User: My target is a SnoaL-like domain-containing protein. What site does my 63-residue minibinder occupy on it?

Target: MKLTRNEIKQLLRGWNHAWARHDLDMVMTFFHDDIFFENWTGACIKGVKALRKAWEPWFINHGNFRFLEQETFIDEQHQKVLYRWVLEWPSTEPGFEDKQEIRKGVDVIHFQDGKIINKLTYTKTTIEIDDKRLPLHL

Starting binder: VEEFLREIARQTEALEEDDQRPAFRFIRRVRRAHRRGASPRRLRRLMRELWRLFMRFIKKQAR

Folding the sequences together gives this model.
Amino acid sequence: MKLTRNEIKQLLRGWNHAWARHDLDMVMTFFHDDIFFENWTGACIKGVKALRKAWEPWFINHGNFRFLEQETFIDEQHQKVLYRWVLEWPSTEPGFEDKQEIRKGVDVIHFQDGKIINKLTYTKTTIEIDDKRLPLHL
Amino acid sequence: VEEFLREIARQTEALEEDDQRPAFRFIRRVRRAHRRGASPRRLRRLMRELWRLFMRFIKKQAR
């Protein structure tokens, strides 16, 4: 089953809504059971159960994170999306604890059977806190 | 103190293996300080440092 361009747009609006609510149950409904997630460090998680478990601590301690869509490119033929975002969340950088940290990145998303089956995350190597650009550390 | 440590320990099981070890090590450090009668000020500082470390690790799984 393939999604049309308009169905992908509609799915992405629902996706953004689920993240804005910090609702892990709702977010998890978008994934294929065989989801492959690569986080910004390059570490990978396979399968919807493992992904839910890995994200639970983050959603419990979400700190009112906000993802702001910047740009979306949709390839309907190949069922892929490039989704550019800005993330606002409380910083853990020493000396900047709980200040708003701005992170920028992109997700490469693949759909199969109307579900996200690959989600590959890339980020800038810098973050912004109080209008200062700082290195992103592991 | 022990309730906080128990909750962080529970959530630490969801971290990547390489992050679990330093997180559990720090949890044990705080637990040890508490058993030895560390001052409330020292315990609050240690718990804040543990929280910061834990938050850094869970942010690795973010998006």
């Amino acid at each position: 089953m393939k999604l049309t361009r308009n169905e992908i747009k509609q799915l992405l609006r629902g996706w953004n809504h689920a993240w804005a609510r910090h609702d892990l149950d709702m977010v998890m409904t978008f994934f294929h059971d065989d989801i492959f997630f690569e986080n910004w460090t390059g570490a990978c998680i396979k399968g919807v159960k493992a992904l839910r478990k890995a994200w639970e601590p983050w959603f419990i301690n979400h700190g009112n994170f906000r993802f702001l869509e910047q740009e979306t490119f949709i390839d309907e033929q190949h069922q892929k999306v490039l989704y550019r975002w800005v993330l606002e969340w409380p910083s853990t950088e020493p000396g900047f604890e709980d200040k708003q940290e701005i992170r920028k990145g992109v997700d490469v998303i693949h759909f199969q059977d109307g579900k996200i089956i690959n989600k590959l995350t890339y980020t800038k190597t810098t973050i912004e806190i109080d209008d200062k650009r700082l290195p992103l550390h592991l | 103190v022990e309730e906080f440590l128990r909750e962080i320990a529970r959530q630490t099981e969801a971290l990547e293996e390489d992050d679990q070890r330093p997180a559990f090590r720090f949890i044990r450090r705080v637990r040890r300080a508490h058993r030895r009668g560390a001052s409330p000020r020292r315990l609050r500082r240690l718990m804040r440092e543990l929280w910061r470390l834990f938050m850094r690790f869970i942010k690795k799984q973010a998006r």

Model: The site is an aromatic pocket lined by target W19, W40, W58, F67 and W89, with N39, P57 and N61 nearby. The binder presents its third helix and terminal residue, supported by its first helix. All structures and binding changes here are computed, not measured.

User: Starting from that baseline, does the binder change K60→R bring stronger binding?

Model: No, predicted binding roughly matches the baseline, so K60 stays. Either residue rests against target T41 and hydrogen-bonds through its backbone to N39, though arginine loses the backbone bond to W40.

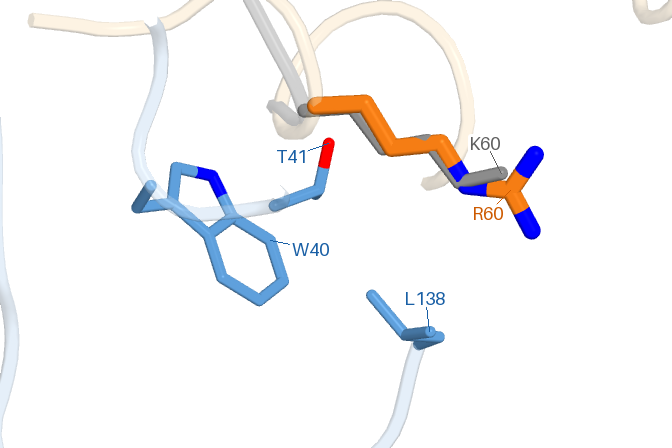
K60→R beside target W40 and T41, with the old side chain gray, the new one orange and target residues blue. The close-ups each come from a single predicted structure, whose polar contacts are dashed; the discussion ignores those that don't recur across predictions.

User: Would A14→V tighten or loosen the grip?

Model: Loosen it, in the prediction. Both side chains sit on the first helix against target K53 and P57, and binder R52 gains a contact with target T92. The contacts don't explain the decline.

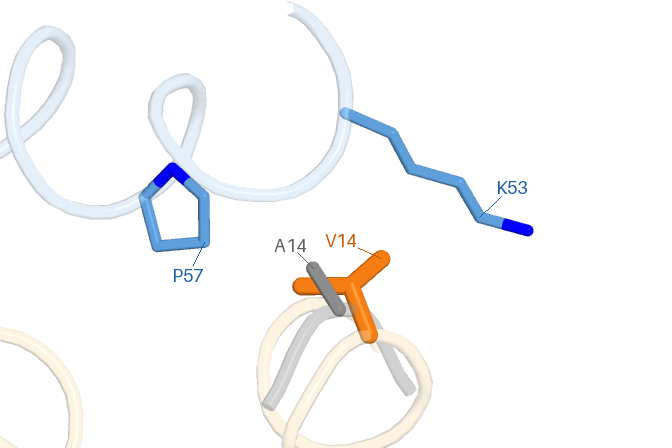
A14→V beside target K53 and P57.

User: I only have budget for improvements. Does R52→P + K59→R + K60→G qualify?

Model: It doesn't; predicted binding falls sharply, with no reliable placement of the binder. In the baseline, these third-helix positions touch target E97, W89 and T41, respectively. Proline and glycine both tend to destabilize helices, a plausible cause, though no change is isolated.

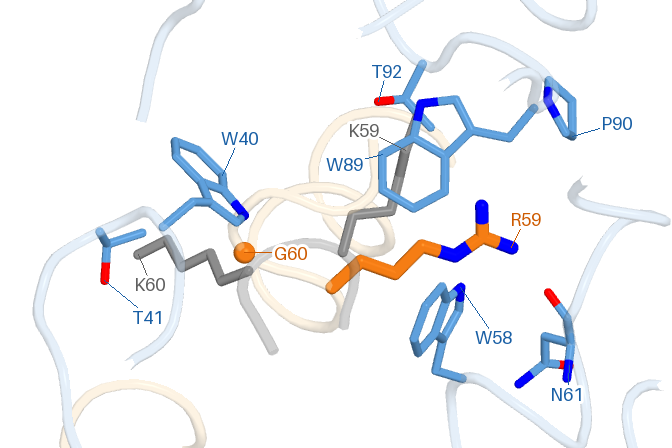
K59→R + K60→G laid onto the earlier pose, near target W40, T41 and W89.

User: Suppose I introduce I58→W + Q61→Y. What happens to binding?

Model: It is predicted to decrease greatly, and the bound arrangement becomes uncertain. Binder I58 normally lies on target P57 and W58, while binder Q61 hydrogen-bonds to target N39. Two large rings may not fit this stretch.

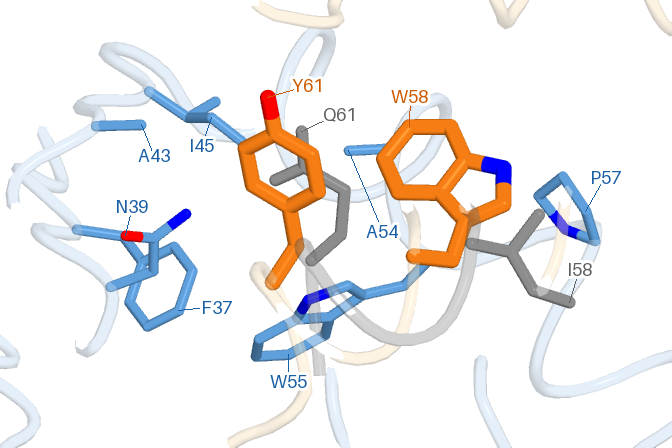
I58→W + Q61→Y near target N39, A54, W55 and P57.

User: Does A14→E + F54→R + K59→F show enhanced affinity over the baseline?

Model: No, modelled affinity is much diminished, without a trustworthy pose. Binder A14 sits against target P57 and binder F54 grazes it, so charges there may suit that nonpolar ring poorly. Phenylalanine also cannot keep binder K59's salt bridge to target E101.

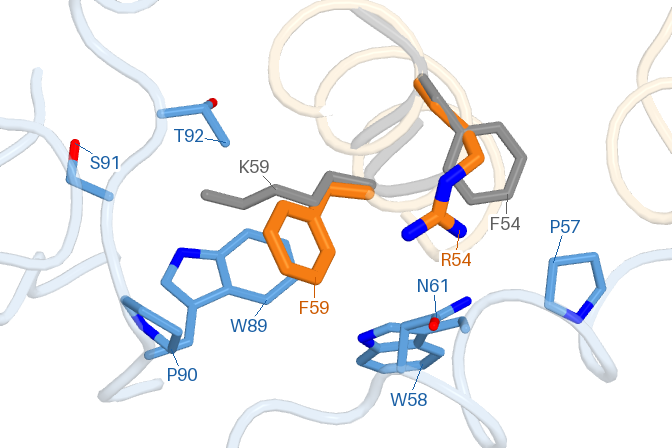
F54→R + K59→F laid onto the earlier pose, near target P57, N61 and W89.

User: Does R52→H + A62→M leave binding intact?

Model: Yes, predicted binding is essentially untouched, and the baseline stays. Histidine keeps the contact with target E97. Methionine reaches beyond alanine's partners, target W58 and W89, to W40, F67 and L87, yet the pair brings no clear benefit.

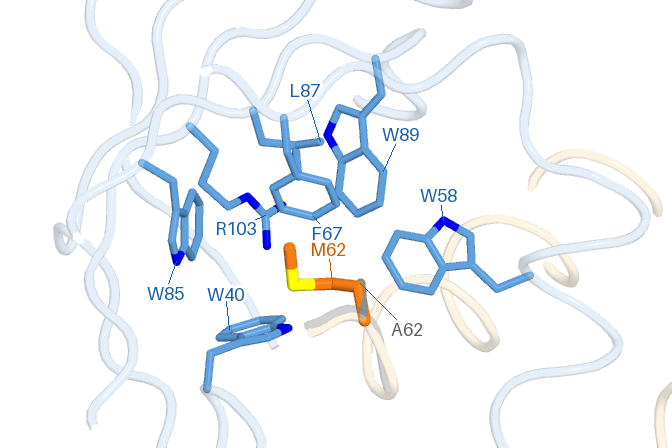
A62→M among target W40, W58, F67, L87 and W89.

User: Does R63→W bring about stronger binding?

Model: Yes, much stronger binding is predicted, and this becomes the baseline. The terminal arginine forms a salt bridge with target D107 but lies close to positively charged K119. Tryptophan keeps the backbone hydrogen bonds to target K119 and T121 and nestles among W40, W58, F67, W85, L87 and W89. Filling a greasy pocket and removing repulsion probably outweigh the lost polar contacts.

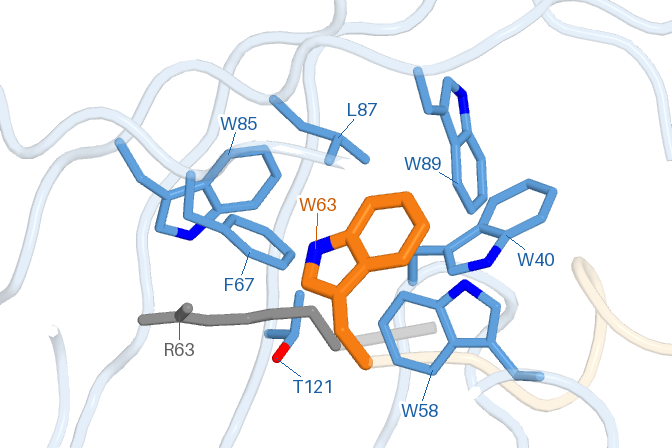
R63→W among target W40, W58, F67, W85 and W89.

User: Would I58→E + K60→R + A62→Q tighten or loosen the grip?

Model: Loosen it severely, by prediction, leaving no dependable pose. K60→R alone is about neutral in the first round, so suspicion falls on the other two. They put polar groups where binder I58 and A62 meet the rings of target P57, W58 and W89.

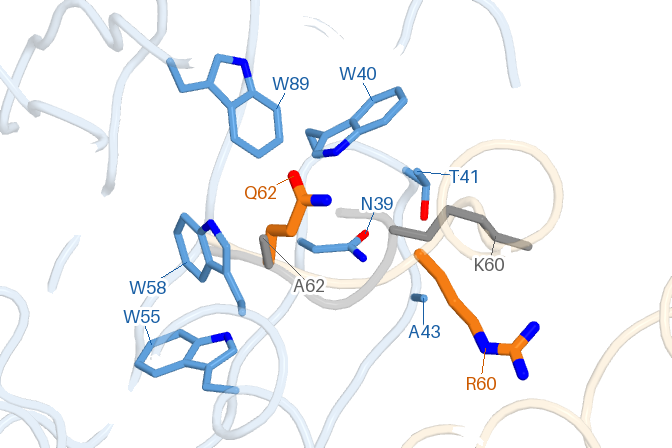
K60→R + A62→Q near target N39, T41, W58 and W89.

User: Does A14→E + K59→L qualify as an improvement?

Model: It doesn't; computed binding goes down. Glutamate loses alanine's contact with target K53. Leucine gives up lysine's hydrogen bond to the target P90 backbone but adds packing on W58, while binder A62 loses touch with target W89. Either change could be responsible.

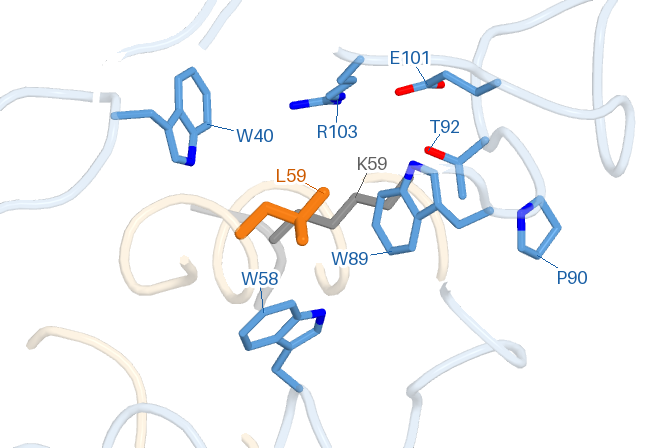
K59→L near target W58, W89 and P90.

User: What happens if I introduce A62→I?

Model: Predicted binding decreases steeply. Isoleucine adds target W55 to alanine's contacts with W58 and W89, but neighbouring binder W63 loses its backbone hydrogen bond to target K119. The extra bulk may disturb how that tryptophan sits.

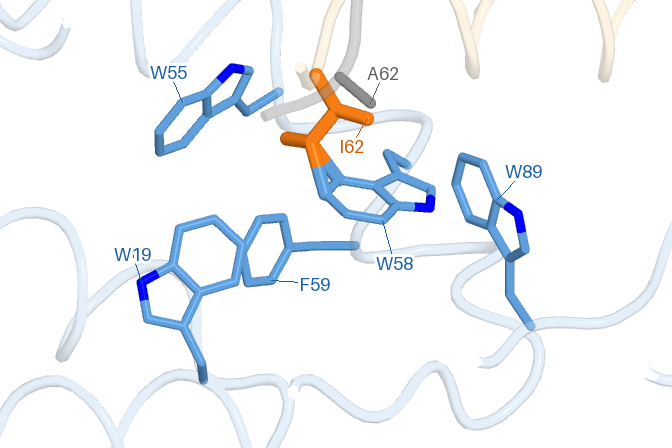
A62→I among target W55, W58 and W89.

User: Does W51→T + K59→Y + A62→W enhance affinity?

Model: No, expected affinity is greatly diminished. Threonine loses binder W51's contact with target N61. Tyrosine spreads over target W58, W89, P90 and T92, while the new tryptophan meets I45, A54 and W55 instead of W58 and W89. Binder K60 and Q61 lose hydrogen bonds, suggesting that the helix end is displaced.

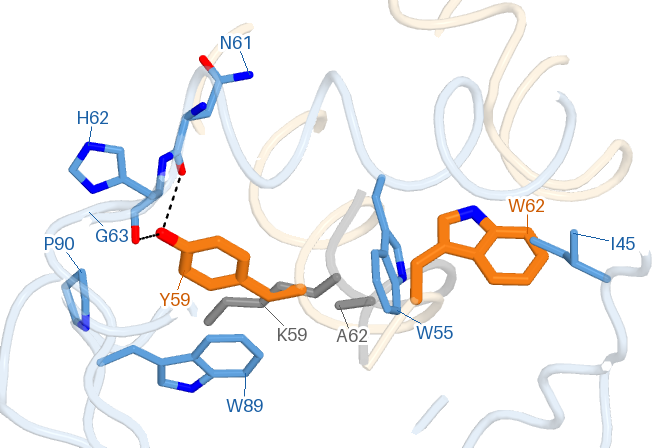
K59→Y + A62→W near target I45, W55, N61 and W89.

User: Does I58→F leave binding intact?

Model: No, it badly impairs predicted binding, and no convincing pose emerges. Phenylalanine is hydrophobic like isoleucine, so the likely problem is size or shape where the helix passes target P57 and W58.

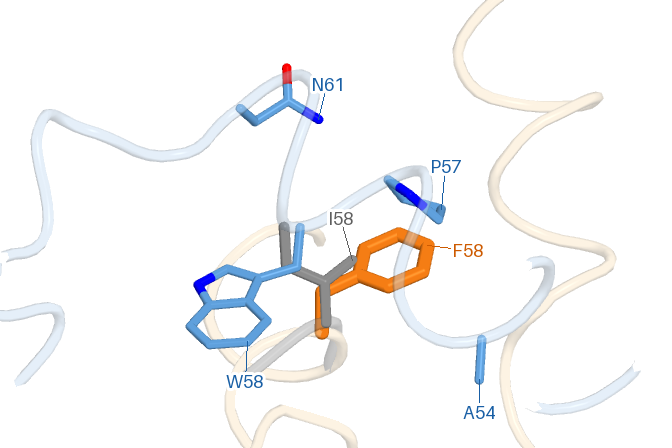
I58→F beside target P57 and W58.

User: Does R56→I + I58→Y + A62→M strengthen binding?

Model: No, modelled binding weakens greatly, with the binder's position unresolved. Binder R56 only brushes target L138, whereas binder I58 and A62 both lean on target W58. Another ring at 58 is a plausible culprit given the previous round, though the other changes may contribute.

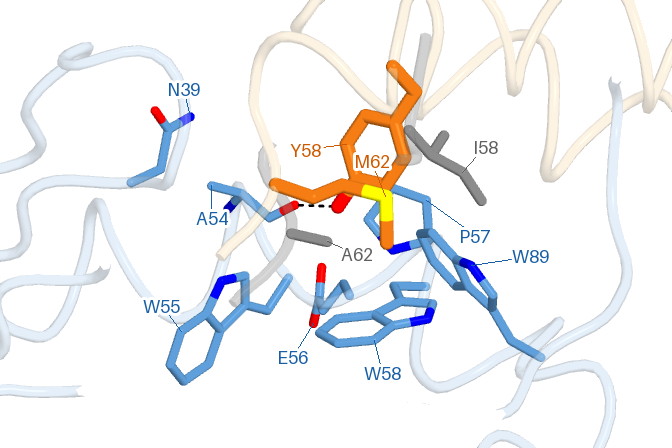
I58→Y + A62→M near target P57, W58 and W89.

User: Would Q11→A + R52→K tighten or loosen the hold?

Model: Loosen it considerably, according to the prediction. Lysine gains a salt bridge with target E97. On the first helix, alanine touches target P57 but loses glutamine's packing on I60 and hydrogen bond to N61, which may be the greater cost.

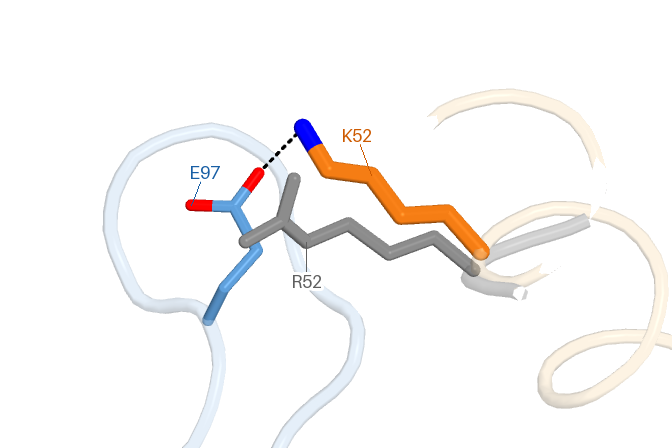
R52→K beside target E97.

User: Does R10→Y + I58→Q earn a place in my budget?

Model: It doesn't; predicted binding goes down. Binder R10 skims target I60, and tyrosine finds no lasting contact. Glutamine keeps isoleucine's packing on target P57 and W58 and adds hydrogen bonds to N61 and the W58 backbone. These may not repay the cost of taking an amide out of water.

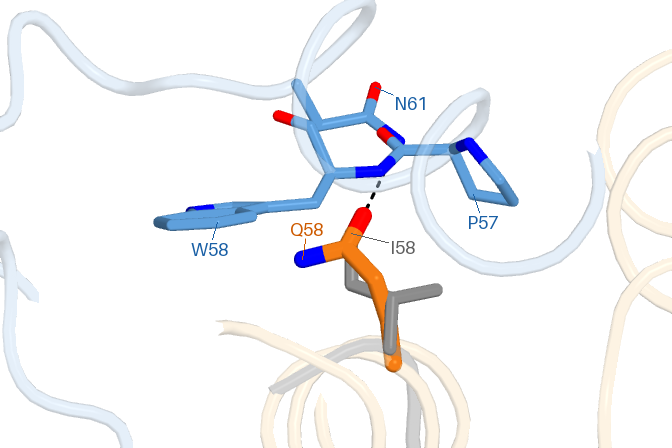
I58→Q beside target P57, W58 and N61.

User: Say I introduce R52→D + K59→E. What happens?

Model: Computed binding decreases. Aspartate puts a negative charge near target E97, where arginine rests in the baseline. Glutamate still touches target W89 but loses lysine's hydrogen bond to the P90 backbone. Both the repulsion and the lost bond could matter.

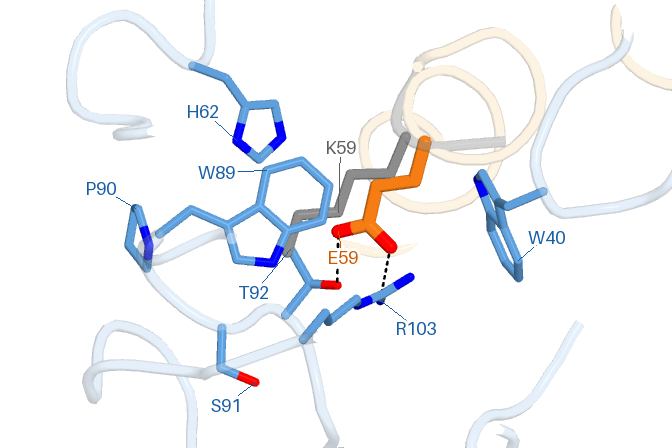
K59→E near target W40, W89 and P90.

User: Does R10→V + Q11→M + E13→F show enhanced affinity?

Model: No, predicted affinity is sharply diminished. Binder positions 10 and 13 hardly engage the target before or after. Methionine at 11, like the earlier alanine, touches target P57 while losing I60 and the N61 hydrogen bond, again suggesting that glutamine matters.

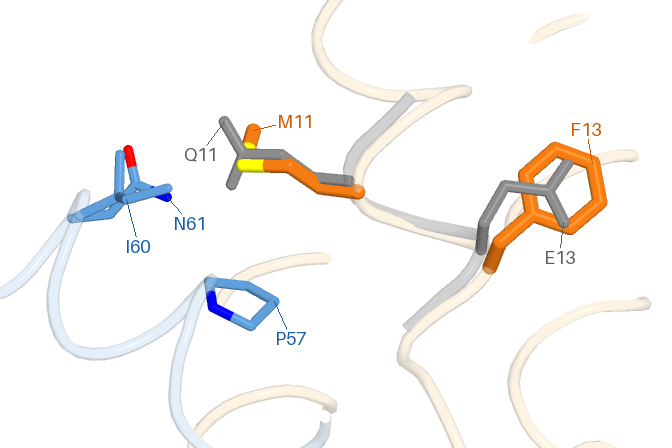
Q11→M + E13→F near target P57, I60 and N61.

User: Does K59→V + W63→L leave binding intact?

Model: Yes, and it improves predicted binding, so both changes enter the baseline. Valine drops the hydrogen bond to target P90 and lies against W58 and W89. Leucine covers less of the pocket than tryptophan and loses the bond to target K119, but keeps W58, F67 and W85 and gains a backbone-to-backbone hydrogen bond with W40. Binder M55 also reaches target W89 and T92. The smaller pair may let the helix settle better, though their effects can't be separated.

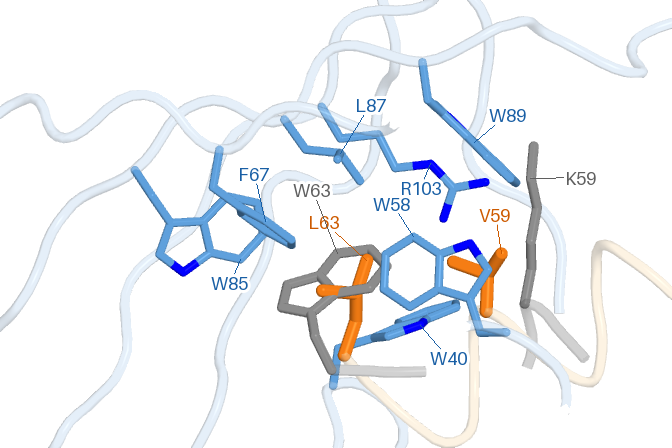
K59→V + W63→L among target W40, W58, F67, W85 and W89.

User: Does F26→M + I58→A + A62→V bring stronger binding than that baseline?

Model: Yes, stronger binding is predicted, and all three carry forward. Binder position 26, on the second helix, has no stable target contact either way. Alanine keeps target P57 and W58 while releasing N61, and valine adds W19 to the contacts with W55 and W58. Unlike the earlier isoleucine at 62, valine comes with smaller neighbours at binder 58 and 63, which may leave it room.

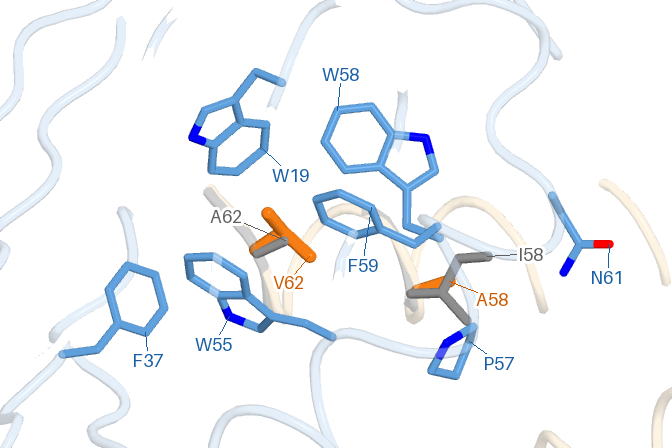
I58→A + A62→V near target W19, W55, P57 and W58.

User: Which design is best overall?

Model: This latest one, which is predicted to bind far better than the start. It carries F26→M + I58→A + K59→V + A62→V + R63→L.

Final binder: VEEFLREIARQTEALEEDDQRPAFRMIRRVRRAHRRGASPRRLRRLMRELWRLFMRFAVKQVL

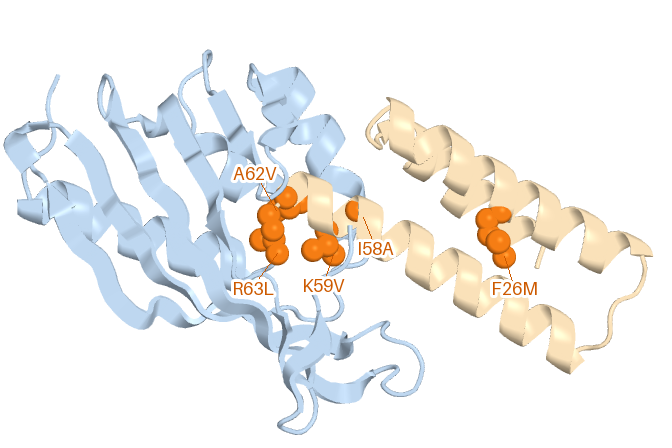
The final complex, with the target pale blue, the binder pale orange and side chains that differ from the start as orange spheres.

User: So what does this target want from a binder?

Model: The predictions favor a hydrophobic helix end fitted to the aromatic pocket. The clearest evidence is at binder 63, where tryptophan far outperforms arginine, and leucine paired with valine at 59 does better still. Compact nonpolar residues at binder 58, 59 and 62 work in combination around target W58, with binder M55 against target W89.

Around that core, the favored design keeps backbone hydrogen bonds from binder 60, 61 and 63 to target N39, W55 and W40, respectively. It also keeps alanine at binder 14, and binder Q11 and W51 against target N61.

The predictions disfavor aromatic residues at binder 58, valine at 14, and isoleucine at 62 beside a tryptophan at 63. Combined changes argue more tentatively against polar residues at 58 or 62, acidic ones at 52 and 59, helix breakers in the third helix, and replacing Q11. Overall, they favor side chains sized to fit together over those that simply touch more of the target.